# Editing an antibody Fv against a polymerase beta nucleotidyltransferase domain-containing protein

Target, a polymerase beta nucleotidyltransferase domain-containing protein from unclassified Chloroflexota (possibly a single domain of it): MRDALPKLSRRRRAALRARYGLASATLFGSAARGQLGPASDIDVAVRFSGPPKLRDLLDLERELEDAFDRDVDIVLQDSVKPRLRREIERSGVPLLP

Starting Fv, with heavy and light chains each numbered sequentially: VH: QVQLVESGGGVVQPGRSLRLSCASSGFGFSSAIFHWVRQPPGKGLEWVAFIGYKDGLKYYSDSVKGRFTISRDNSKNTVYLQMNSLRAEDTALYYCARTDLDDYYNLPLPYWGQGTLVTVSS VL: EIVLTQSPSSLSASVQDRVTITCRASQVVENELAWFQQKPGKAPKLLIYAASNLQSGVPSRFRGSGSGTDFTLTISSLQPEDFATYYCQQYYIVPLTFGGGTKVDIK

Computed backbone of the complex, before any changes:
């Protein structure tokens, strides 16, 4: 059985975009395939509108963990290997539509 | 008290690979972030990469992006640097550096290892 | 990436001299700038963080100042153990970067 992820509110999505300068945030991996186990980490690929602050990279991961109440793994979408990038593009679920 | 010990350096030919390890002692490994910083002989310091609290959040300098991979194994208290397609300009003493959560905001790199030497030559 | 330009690249000084080293960032880094000391054969040692905060165990003759793009490390009275190379580093924006270093030699 698979746990449903809490939806991020419109206010929280706007706050994340503004606070962190996010161009996009996309679920991938087991969460995006509907195969998220009860204790599985959530995989999120992000893009920033400009060069990110070091502090923001670390704070964003923690803030998403609070929002989803489980571990979140963030990757930089433009820095991943081509196979993973194609998975994100084909099968990813946007968190900030 | 944090201690960092790097290993895995050596002499290799261009195009070959090496894997560096950084064994970290001290409490709180899983909540620390780690960096690799290198120093070519007789030259200055160059930041190479960092890894966040987990194996997913990573960032690389442009000079190594696509060739080097940083990773961590929290069960072994160890950080790794996989170095592929090595070039002569990768010749350097490679340092591991650690920042604990409380130190991160104000103390970017308070803990350093002794370094491990990588020499890339024919 | 943010380029840090240190000046001078080297200097000669006598014990008890006042030494000033500058670091200029190509972009604003607010106060997220550190200073390191490195002696031959040893790892860098953190001296100053957040532009002006003295790291624990570092003598009070070391002082950091500046913000934004222009930063200074001052050693008010140089001691024999202070002959070393000094680096600035910004940790504001990835990728992190170091200055080119300033070698402080005995005159």
């Amino acid at each position: 059985m698979r746990d449903a992820l809490p939806k991020l509110s419109r206010r929280r999505r706007a706050a994340l975009r503004a606070r962190y300068g996010l161009a996009s945030a996309t679920l991938f991996g087991s969460a995006a395939r509907g195969q998220l186990g009860p204790a599985s980490d959530i995989d999120v690929a992000v893009r920033f509108s400009g060069p990110p602050k070091l502090r923001d990279l670390l704070d964003l991961e923690r803030e998403l963990e609070d929002a989803f109440d489980r571990d979140v793994d963030i990757v930089l979408q433009d820095s991943v290997k081509p196979r993973l990038r194609r998975e994100i593009e084909r099968s990813g679920v946007p968190l900030l539509p | 008290q944090v201690q960092l010990v790097e290993s895995g350096g050596g002499v290799v030919q261009p195009g070959r690979s090496l894997r560096l390890s950084c064994a970290s002692s001290g409490f709180g490994f899983s909540s620390a972030i780690f960096h690799w910083v290198r120093q070519p002989p007789g030259k200055g310091l160059e930041w190479v990469a960092f890894i966040g609290y987990k194996d997913g959040l990573k960032y690389y300098s442009d000079s190594v992006k696509g060739r080097f991979t940083i990773s961590r194994d929290n069960s072994k208290n160890t950080v790794y640097l996989q170095m592929n397609s090595l070039r002569a300009e990768d010749t350097a003493l490679y340092y591991c550096a650690r920042t604990d959560l409380d130190d991160y905001y104000n103390l970017p790199l308070p803990y350093w290892g002794q370094g491990t030497l990588v020499t890339v030559s024919s | 990436e943010i380029v840090l330009t240190q000046s001078p690249s080297s200097l000669s000084a006598s014990v008890q001299d006042r030494v000033t080293i500058t670091c200029r960032a190509s972009q604003v880094v607010e106060n997220e700038l550190a200073w390191f000391q490195q002696k031959p054969g040893k790892a860098p040692k953190l001296l100053i963080y957040a532009a002006s905060n003295l790291q624990s165990g570092v003598p009070s003759r070391f002082r950091g100042s500046g913000s934004g793009t222009d930063f200074t490390l001052t050693i008010s009275s140089l001691q024999p153990e202070d002959f070393a190379t000094y680096y600035c580093q910004q940790y504001y924006i990835v990728p992190l970067t170091f200055g080119g270093g300033t070698k402080v030699d005995i005159k």

All structures and binding outcomes here were predicted by computer rather than measured.

## Heavy Gly52 to aspartate, heavy Lys54 to glycine

Aspartate in place of heavy Gly52 and glycine in place of heavy Lys54, both in CDR-H2, left predicted affinity about level, so the starting design remained the incumbent. Asp52 packed against target Leu58 but brought a negative charge near target Glu61. Removing the lysine erased salt bridges to target Glu65 and Asp71, and heavy Leu57 lost its backbone hydrogen bond to target Ile74 while gaining packing on Val75 and Leu76. The new packing may have offset the polar losses.

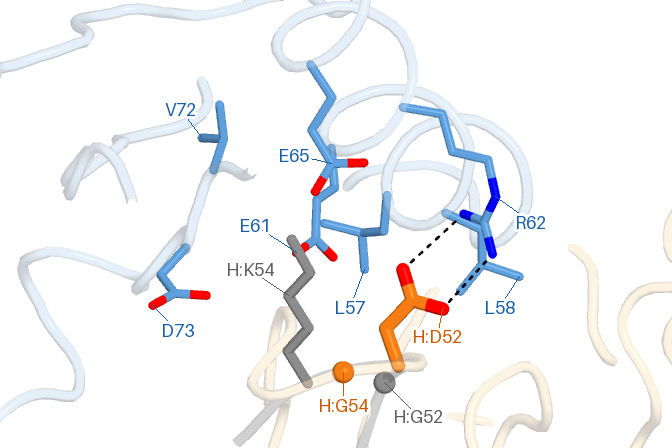
Aspartate in place of heavy Gly52 and glycine in place of heavy Lys54 near target Leu58, Glu61 and Glu65, with old side chains gray, new ones orange and target residues blue. Here and below, any dashes link polar atoms that lie close in one sampled model; a bond that most other predictions lack is treated as absent in the text.

## Light Glu32 to tyrosine

Tyrosine in place of light Glu32 brought no appreciable predicted gain or loss and was not kept. Neither side chain at this CDR-L1 position touched the target consistently in these models.

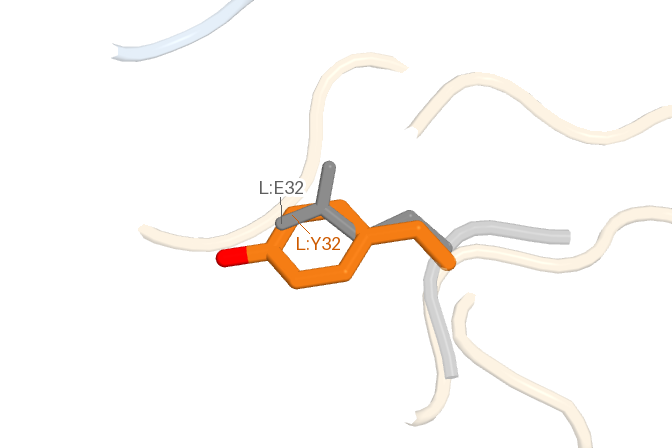
Tyrosine in place of light Glu32, with no target residue close enough to draw.

## Heavy Tyr104 to isoleucine

With isoleucine in place of heavy Tyr104, in CDR-H3, predicted binding held steady and the incumbent stood. The tyrosine had only grazed target Arg55, whereas isoleucine packed against Leu58 on the same helix. This well-matched hydrophobic contact earned no evident advantage.

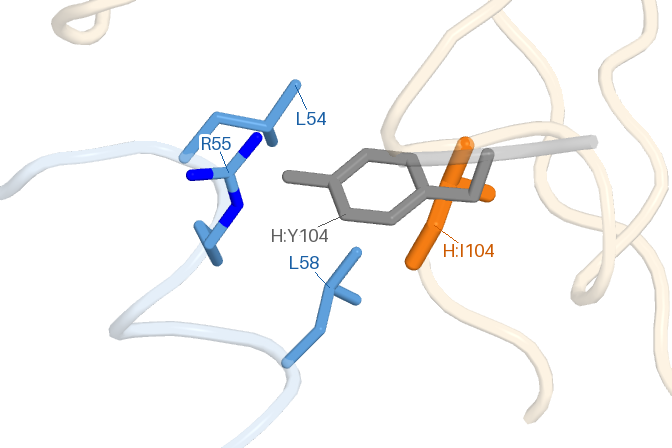
Isoleucine in place of heavy Tyr104, beside target Leu54, Arg55 and Leu58.

## Heavy Tyr105 to phenylalanine, light Tyr92 to phenylalanine

Phenylalanine in place of both heavy Tyr105 and light Tyr92 was neutral in the calculation and was not adopted. Phe105 lay more closely against target Arg55. In CDR-L3, Phe92 lacked the hydroxyl needed to hydrogen-bond to target Lys53, but kept its packing there and its backbone hydrogen bond to target Leu54.

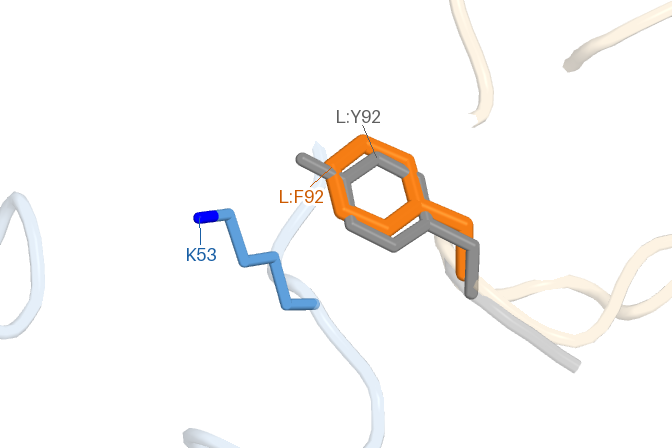
Phenylalanine in place of light Tyr92, next to target Lys53.

## Heavy Gly56 to aspartate, heavy Lys58 to alanine

Aspartate in place of heavy Gly56, with alanine in place of heavy Lys58, barely moved predicted affinity, and the incumbent stayed. Unlike glycine, Asp56 packed against target Asp73 and hydrogen-bonded to the backbone of Ile74 in a target strand. Its charge, however, sat near target Glu61 and Asp73, so repulsion may have cancelled the benefit. Heavy position 58 only brushed target Leu76 in either form.

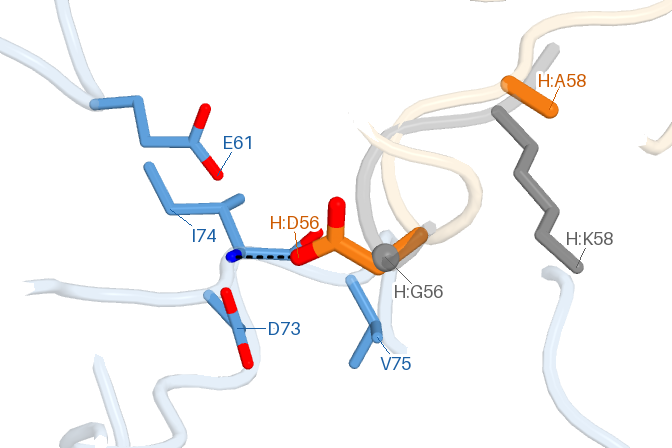
Aspartate in place of heavy Gly56 and alanine in place of heavy Lys58, with target Glu61, Asp73, Ile74 and Val75.

## Heavy Lys54 to arginine, light Ile93 to phenylalanine

A mutant with arginine in place of heavy Lys54 and phenylalanine in place of light Ile93 matched the incumbent's predicted binding without displacing it. Arginine preserved the positive charge and the salt bridges to target Glu65 and Asp71. Phenylalanine covered target Pro51 and Lys53, as isoleucine had.

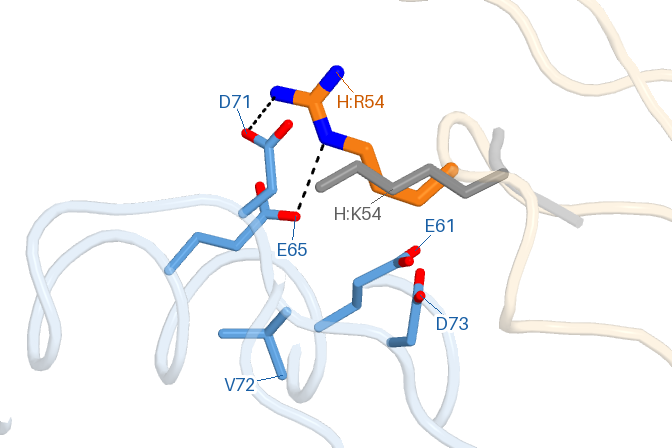
Arginine in place of heavy Lys54, near target Glu65, Asp71 and Asp73.

## Heavy Tyr104 to phenylalanine

Phenylalanine in place of heavy Tyr104 made no real difference to predicted affinity and was set aside. The faint contact with target Arg55 disappeared. With tyrosine, isoleucine and phenylalanine faring alike, this position seemed to contribute little.

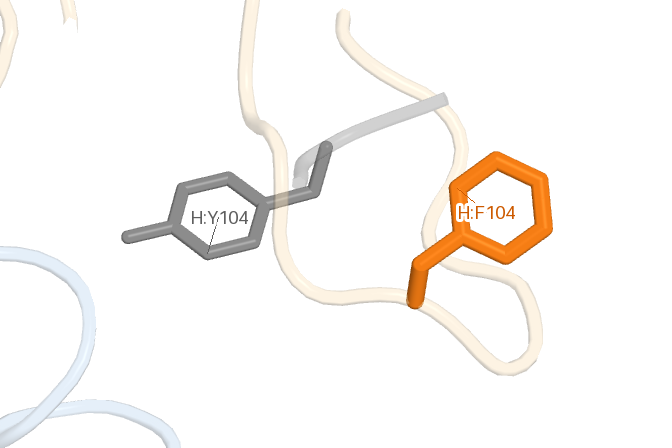
Phenylalanine in place of heavy Tyr104, with the old binder laid onto the new pose and no target residue close enough to draw.

## Heavy Tyr59 to lysine, light Leu96 to threonine

Lysine in place of heavy Tyr59, together with threonine in place of light Leu96, was disfavored by the calculation and discarded. Lys59 still packed against target Leu76, though with a flexible, charged chain instead of a ring. The shorter, polar Thr96 lost contact with target Leu54, and light Ile93 came away from target Lys53. Poorer cover of the target's leucines was a plausible cause, but either edit could have been responsible.

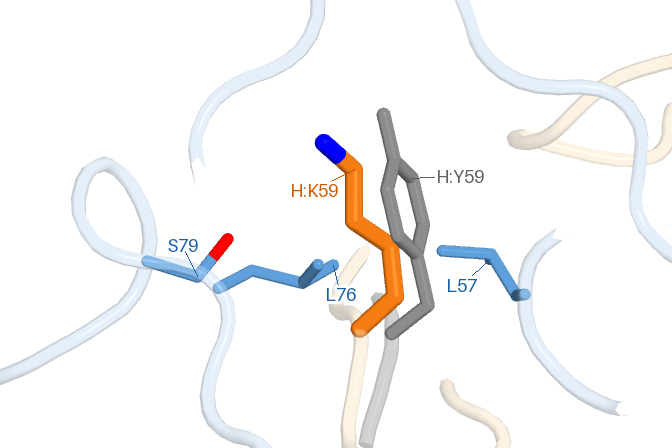
Lysine in place of heavy Tyr59, with target Leu57, Leu76 and Ser79.

## Heavy Tyr53 to leucine

Leucine in place of heavy Tyr53 was predicted to boost binding, and this mutant became the incumbent. The CDR-H2 tyrosine had packed against target Leu58, yet its replacement made no lasting contact. Heavy Leu57 also left target Leu58, while heavy Leu101 of CDR-H3 came to pack against it. The benefit may therefore have been indirect, with removal of the ring letting the loops settle differently around the helix.

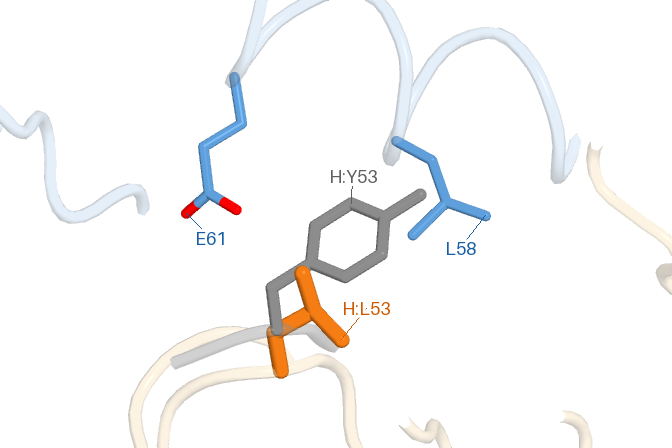
Leucine in place of heavy Tyr53, near target Leu58 and Glu61.

## Light Leu96 to tryptophan

Predicted affinity decreased with tryptophan in place of light Leu96, so the leucine stayed. The indole packed against target Leu54, which leucine only skimmed in the incumbent. However, light Tyr92 lost its hydrogen bonds to target Lys53 and the Leu54 backbone, and heavy Leu107 left target Arg55. Despite some new heavy-chain packing, the bulky ring seemed to unseat its neighbors.

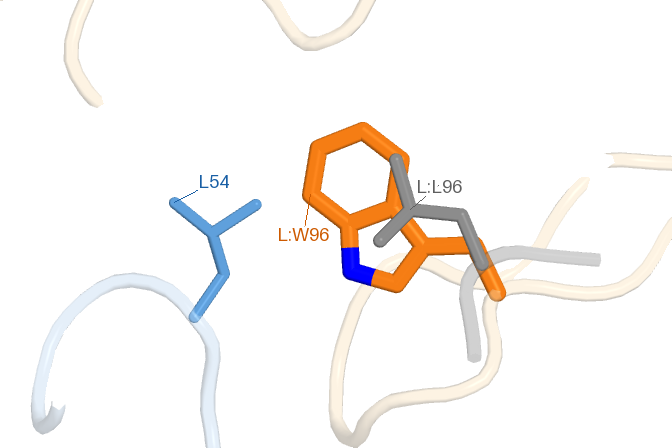
Tryptophan in place of light Leu96, against target Leu54.

## Heavy Gly56 to serine, light Val94 to methionine

Serine in place of heavy Gly56 and methionine in place of light Val94 yielded a predicted gain, and both joined heavy Leu53 in the new incumbent. Ser56 packed against target Asp73 and hydrogen-bonded to the Ile74 backbone, as aspartate had, but without the like charge. Met94 kept valine's backbone hydrogen bond to target Pro52 and its packing on Pro52, Leu54 and Leu57, perhaps filling that hydrophobic patch more fully. Heavy Tyr105 also settled against target Arg55. Neither edit could be credited alone.

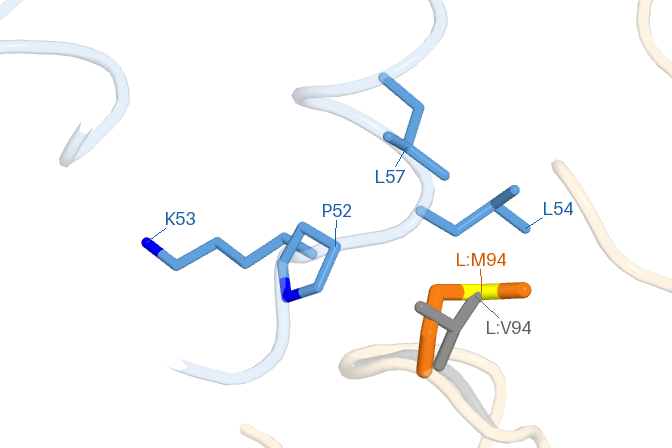
Methionine in place of light Val94, among target Pro52, Lys53, Leu54 and Leu57.

## Heavy Ile33 to alanine, light Met94 to valine

Alanine in place of heavy Ile33, combined with valine in place of light Met94, was predicted to diminish binding and was rejected. In CDR-H1, alanine fell short of target Leu58, which isoleucine had covered. Heavy Leu107 also left that leucine, although heavy Phe50 gained contact with it. Val94 touched the same residues as methionine. The contacts pointed toward weakened packing around Leu58, but the reversion may also have cost something.

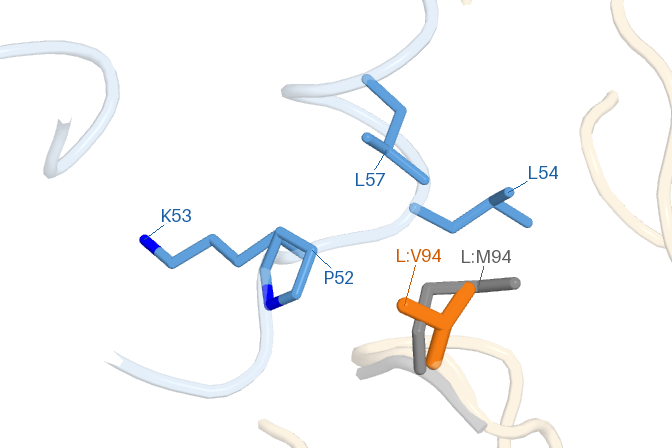
Valine in place of light Met94, with target Pro52, Lys53, Leu54 and Leu57.

## Light Tyr92 to glutamine

The calculation was indifferent to glutamine in place of light Tyr92, and the tyrosine was retained. The hydrogen bond to target Lys53 vanished, as did the one from heavy Ser56 to target Ile74. Like phenylalanine earlier, glutamine preserved the packing on Lys53 and the backbone bond to target Leu54, suggesting that these mattered more than the ring or its hydroxyl.

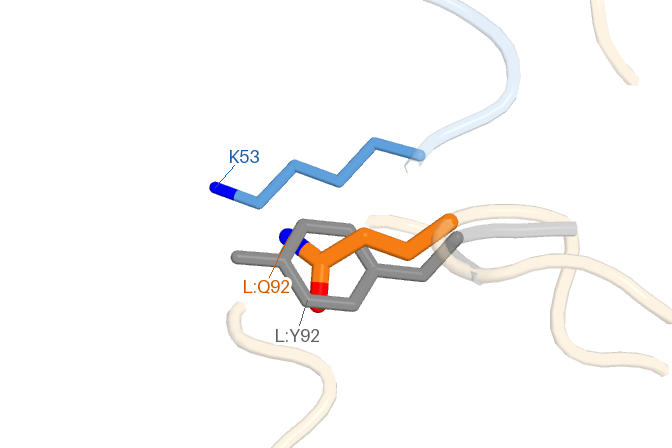
Glutamine in place of light Tyr92, beside target Lys53.

## Heavy Phe50 to histidine

Histidine in place of heavy Phe50 led to a predicted loss, leaving the incumbent in place. The CDR-H2 phenylalanine had packed against target Leu54, whereas histidine made only glancing contact with target Leu54, Leu57 and Leu58. A smaller, more polar ring probably suited this nonpolar helical face poorly, and extra packing by heavy Leu57 and Tyr59 did not compensate.

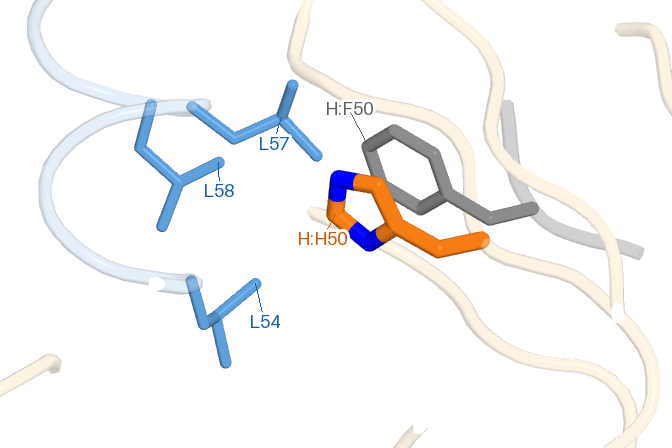
Histidine in place of heavy Phe50, facing target Leu54, Leu57 and Leu58.

## Heavy Tyr105 to serine, light Ile93 to tryptophan

With serine in place of heavy Tyr105 and tryptophan in place of light Ile93, predicted affinity was essentially unchanged, and neither edit was kept. Ser105 gave up packing on target Arg55 but retained a hydrogen bond to it through its own backbone. Trp93 stayed against target Lys53 while losing Pro51. Both positions appeared tolerant of changes in size.

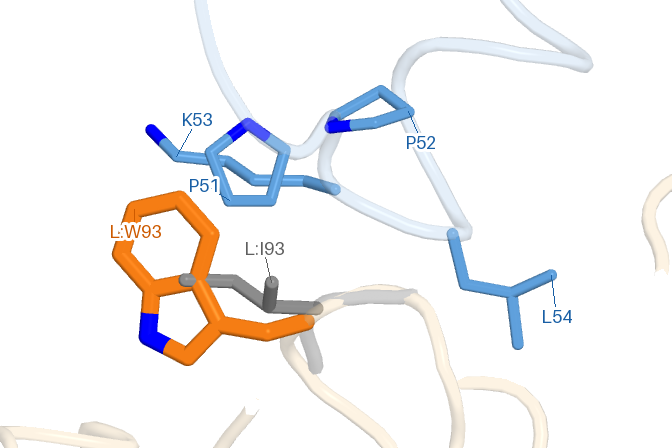
Tryptophan in place of light Ile93, near target Pro51, Pro52, Lys53 and Leu54.

## Light Met94 to phenylalanine

Phenylalanine in place of light Met94 was neither favored nor disfavored by the calculation, so methionine remained. The ring kept the packing on target Pro52, Leu54 and Leu57 and added Lys53, while the backbone bond to Pro52 persisted. The site apparently accepted either large hydrophobic side chain.

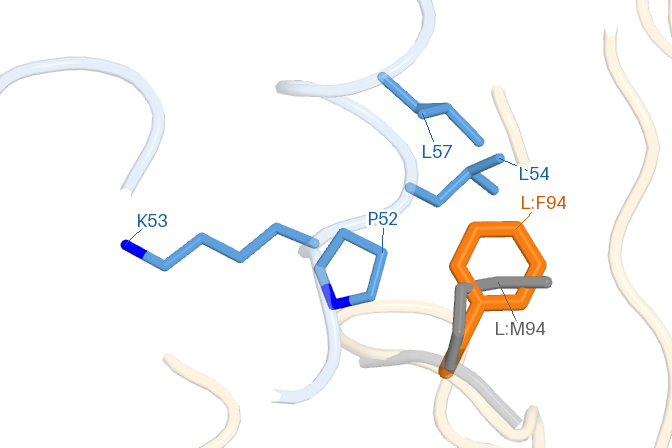
Phenylalanine in place of light Met94, among target Pro52, Lys53, Leu54 and Leu57.

## Heavy Thr99 to valine, heavy Tyr105 to glycine

Valine in place of heavy Thr99 and glycine in place of heavy Tyr105 left predicted binding much as it was and were not carried forward. Position 99 of CDR-H3 had no stable target contact in either form. Gly105 lost the packing on target Arg55 but kept the hydrogen bond, which needed no side chain on the binder.

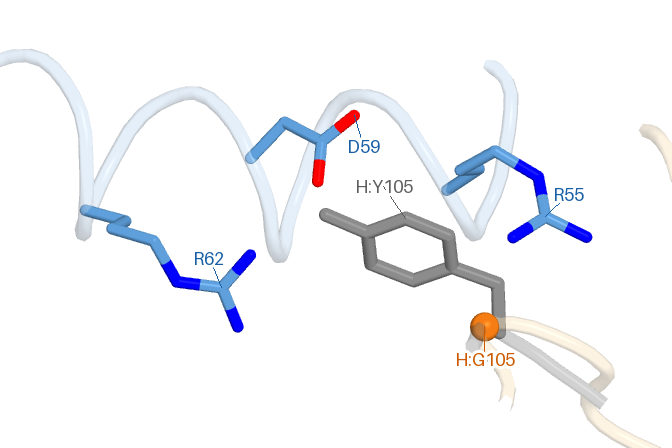
Glycine in place of heavy Tyr105, with target Arg55, Asp59 and Arg62.

## Heavy Tyr59 to tryptophan

Tryptophan in place of heavy Tyr59 produced no clear shift in predicted affinity, and the incumbent held. The larger ring added target Phe48 and Leu57 to tyrosine's contacts with Pro52 and Leu76, while heavy Lys65 in the framework left target Ser79. Broader hydrophobic coverage did not translate into a predicted gain.

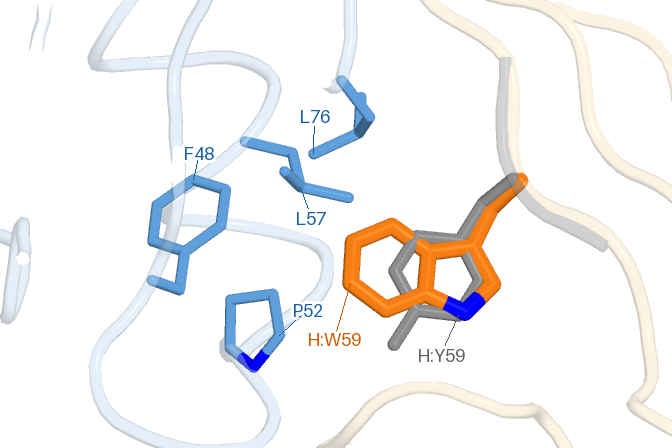
Tryptophan in place of heavy Tyr59, with target Phe48, Pro52, Leu57 and Leu76.

## The resulting design and the target's preferences

The best design carried leucine in place of heavy Tyr53, serine in place of heavy Gly56 and methionine in place of light Val94. It showed a large predicted gain over the start, with a confidently modelled interface.

Its sequence: VH: QVQLVESGGGVVQPGRSLRLSCASSGFGFSSAIFHWVRQPPGKGLEWVAFIGLKDSLKYYSDSVKGRFTISRDNSKNTVYLQMNSLRAEDTALYYCARTDLDDYYNLPLPYWGQGTLVTVSS VL: EIVLTQSPSSLSASVQDRVTITCRASQVVENELAWFQQKPGKAPKLLIYAASNLQSGVPSRFRGSGSGTDFTLTISSLQPEDFATYYCQQYYIMPLTFGGGTKVDIK

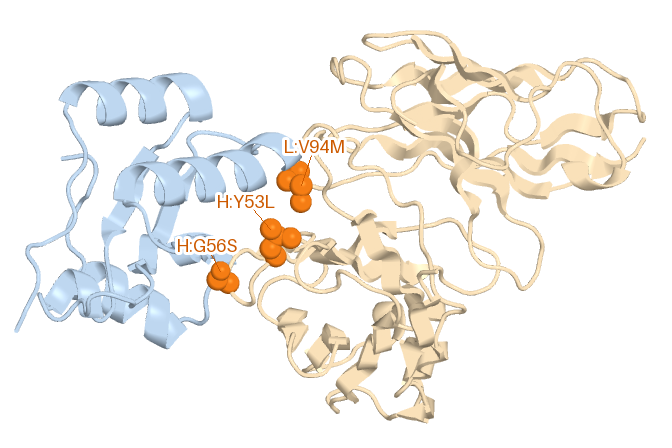
The whole final complex, with the target pale blue, the binder pale orange and side chains that differ from the start as orange spheres.

The predictions favored nonpolar cover for the helical face formed by target Leu54, Leu57 and Leu58. Heavy Ile33, Phe50, Leu57, Leu101 and Leu107 supplied it, along with methionine or phenylalanine at light 94. An aromatic ring at heavy 59 suited target Pro52 and Leu76, and leucine was preferred to tyrosine at heavy 53.

Backbone hydrogen bonds flanked this core, from light 92 and 94 to target Leu54 and Pro52, and from heavy 57 to target Ile74. Small, uncharged serine fitted at heavy 56 beside target Asp73. Lysine or arginine at heavy 54 complemented the acidic patch around target Glu65, though the charge did not appear essential. Side chains at heavy 104 and 105 and light 92 and 93 could vary considerably.

The calculations argued against histidine at heavy 50 and tryptophan at light 96. Less certainly, since these came in paired edits, they discouraged alanine at heavy 33, lysine at heavy 59 and threonine at light 96. Mutants that placed aspartate beside the target's acidic residues offered no predicted advantage.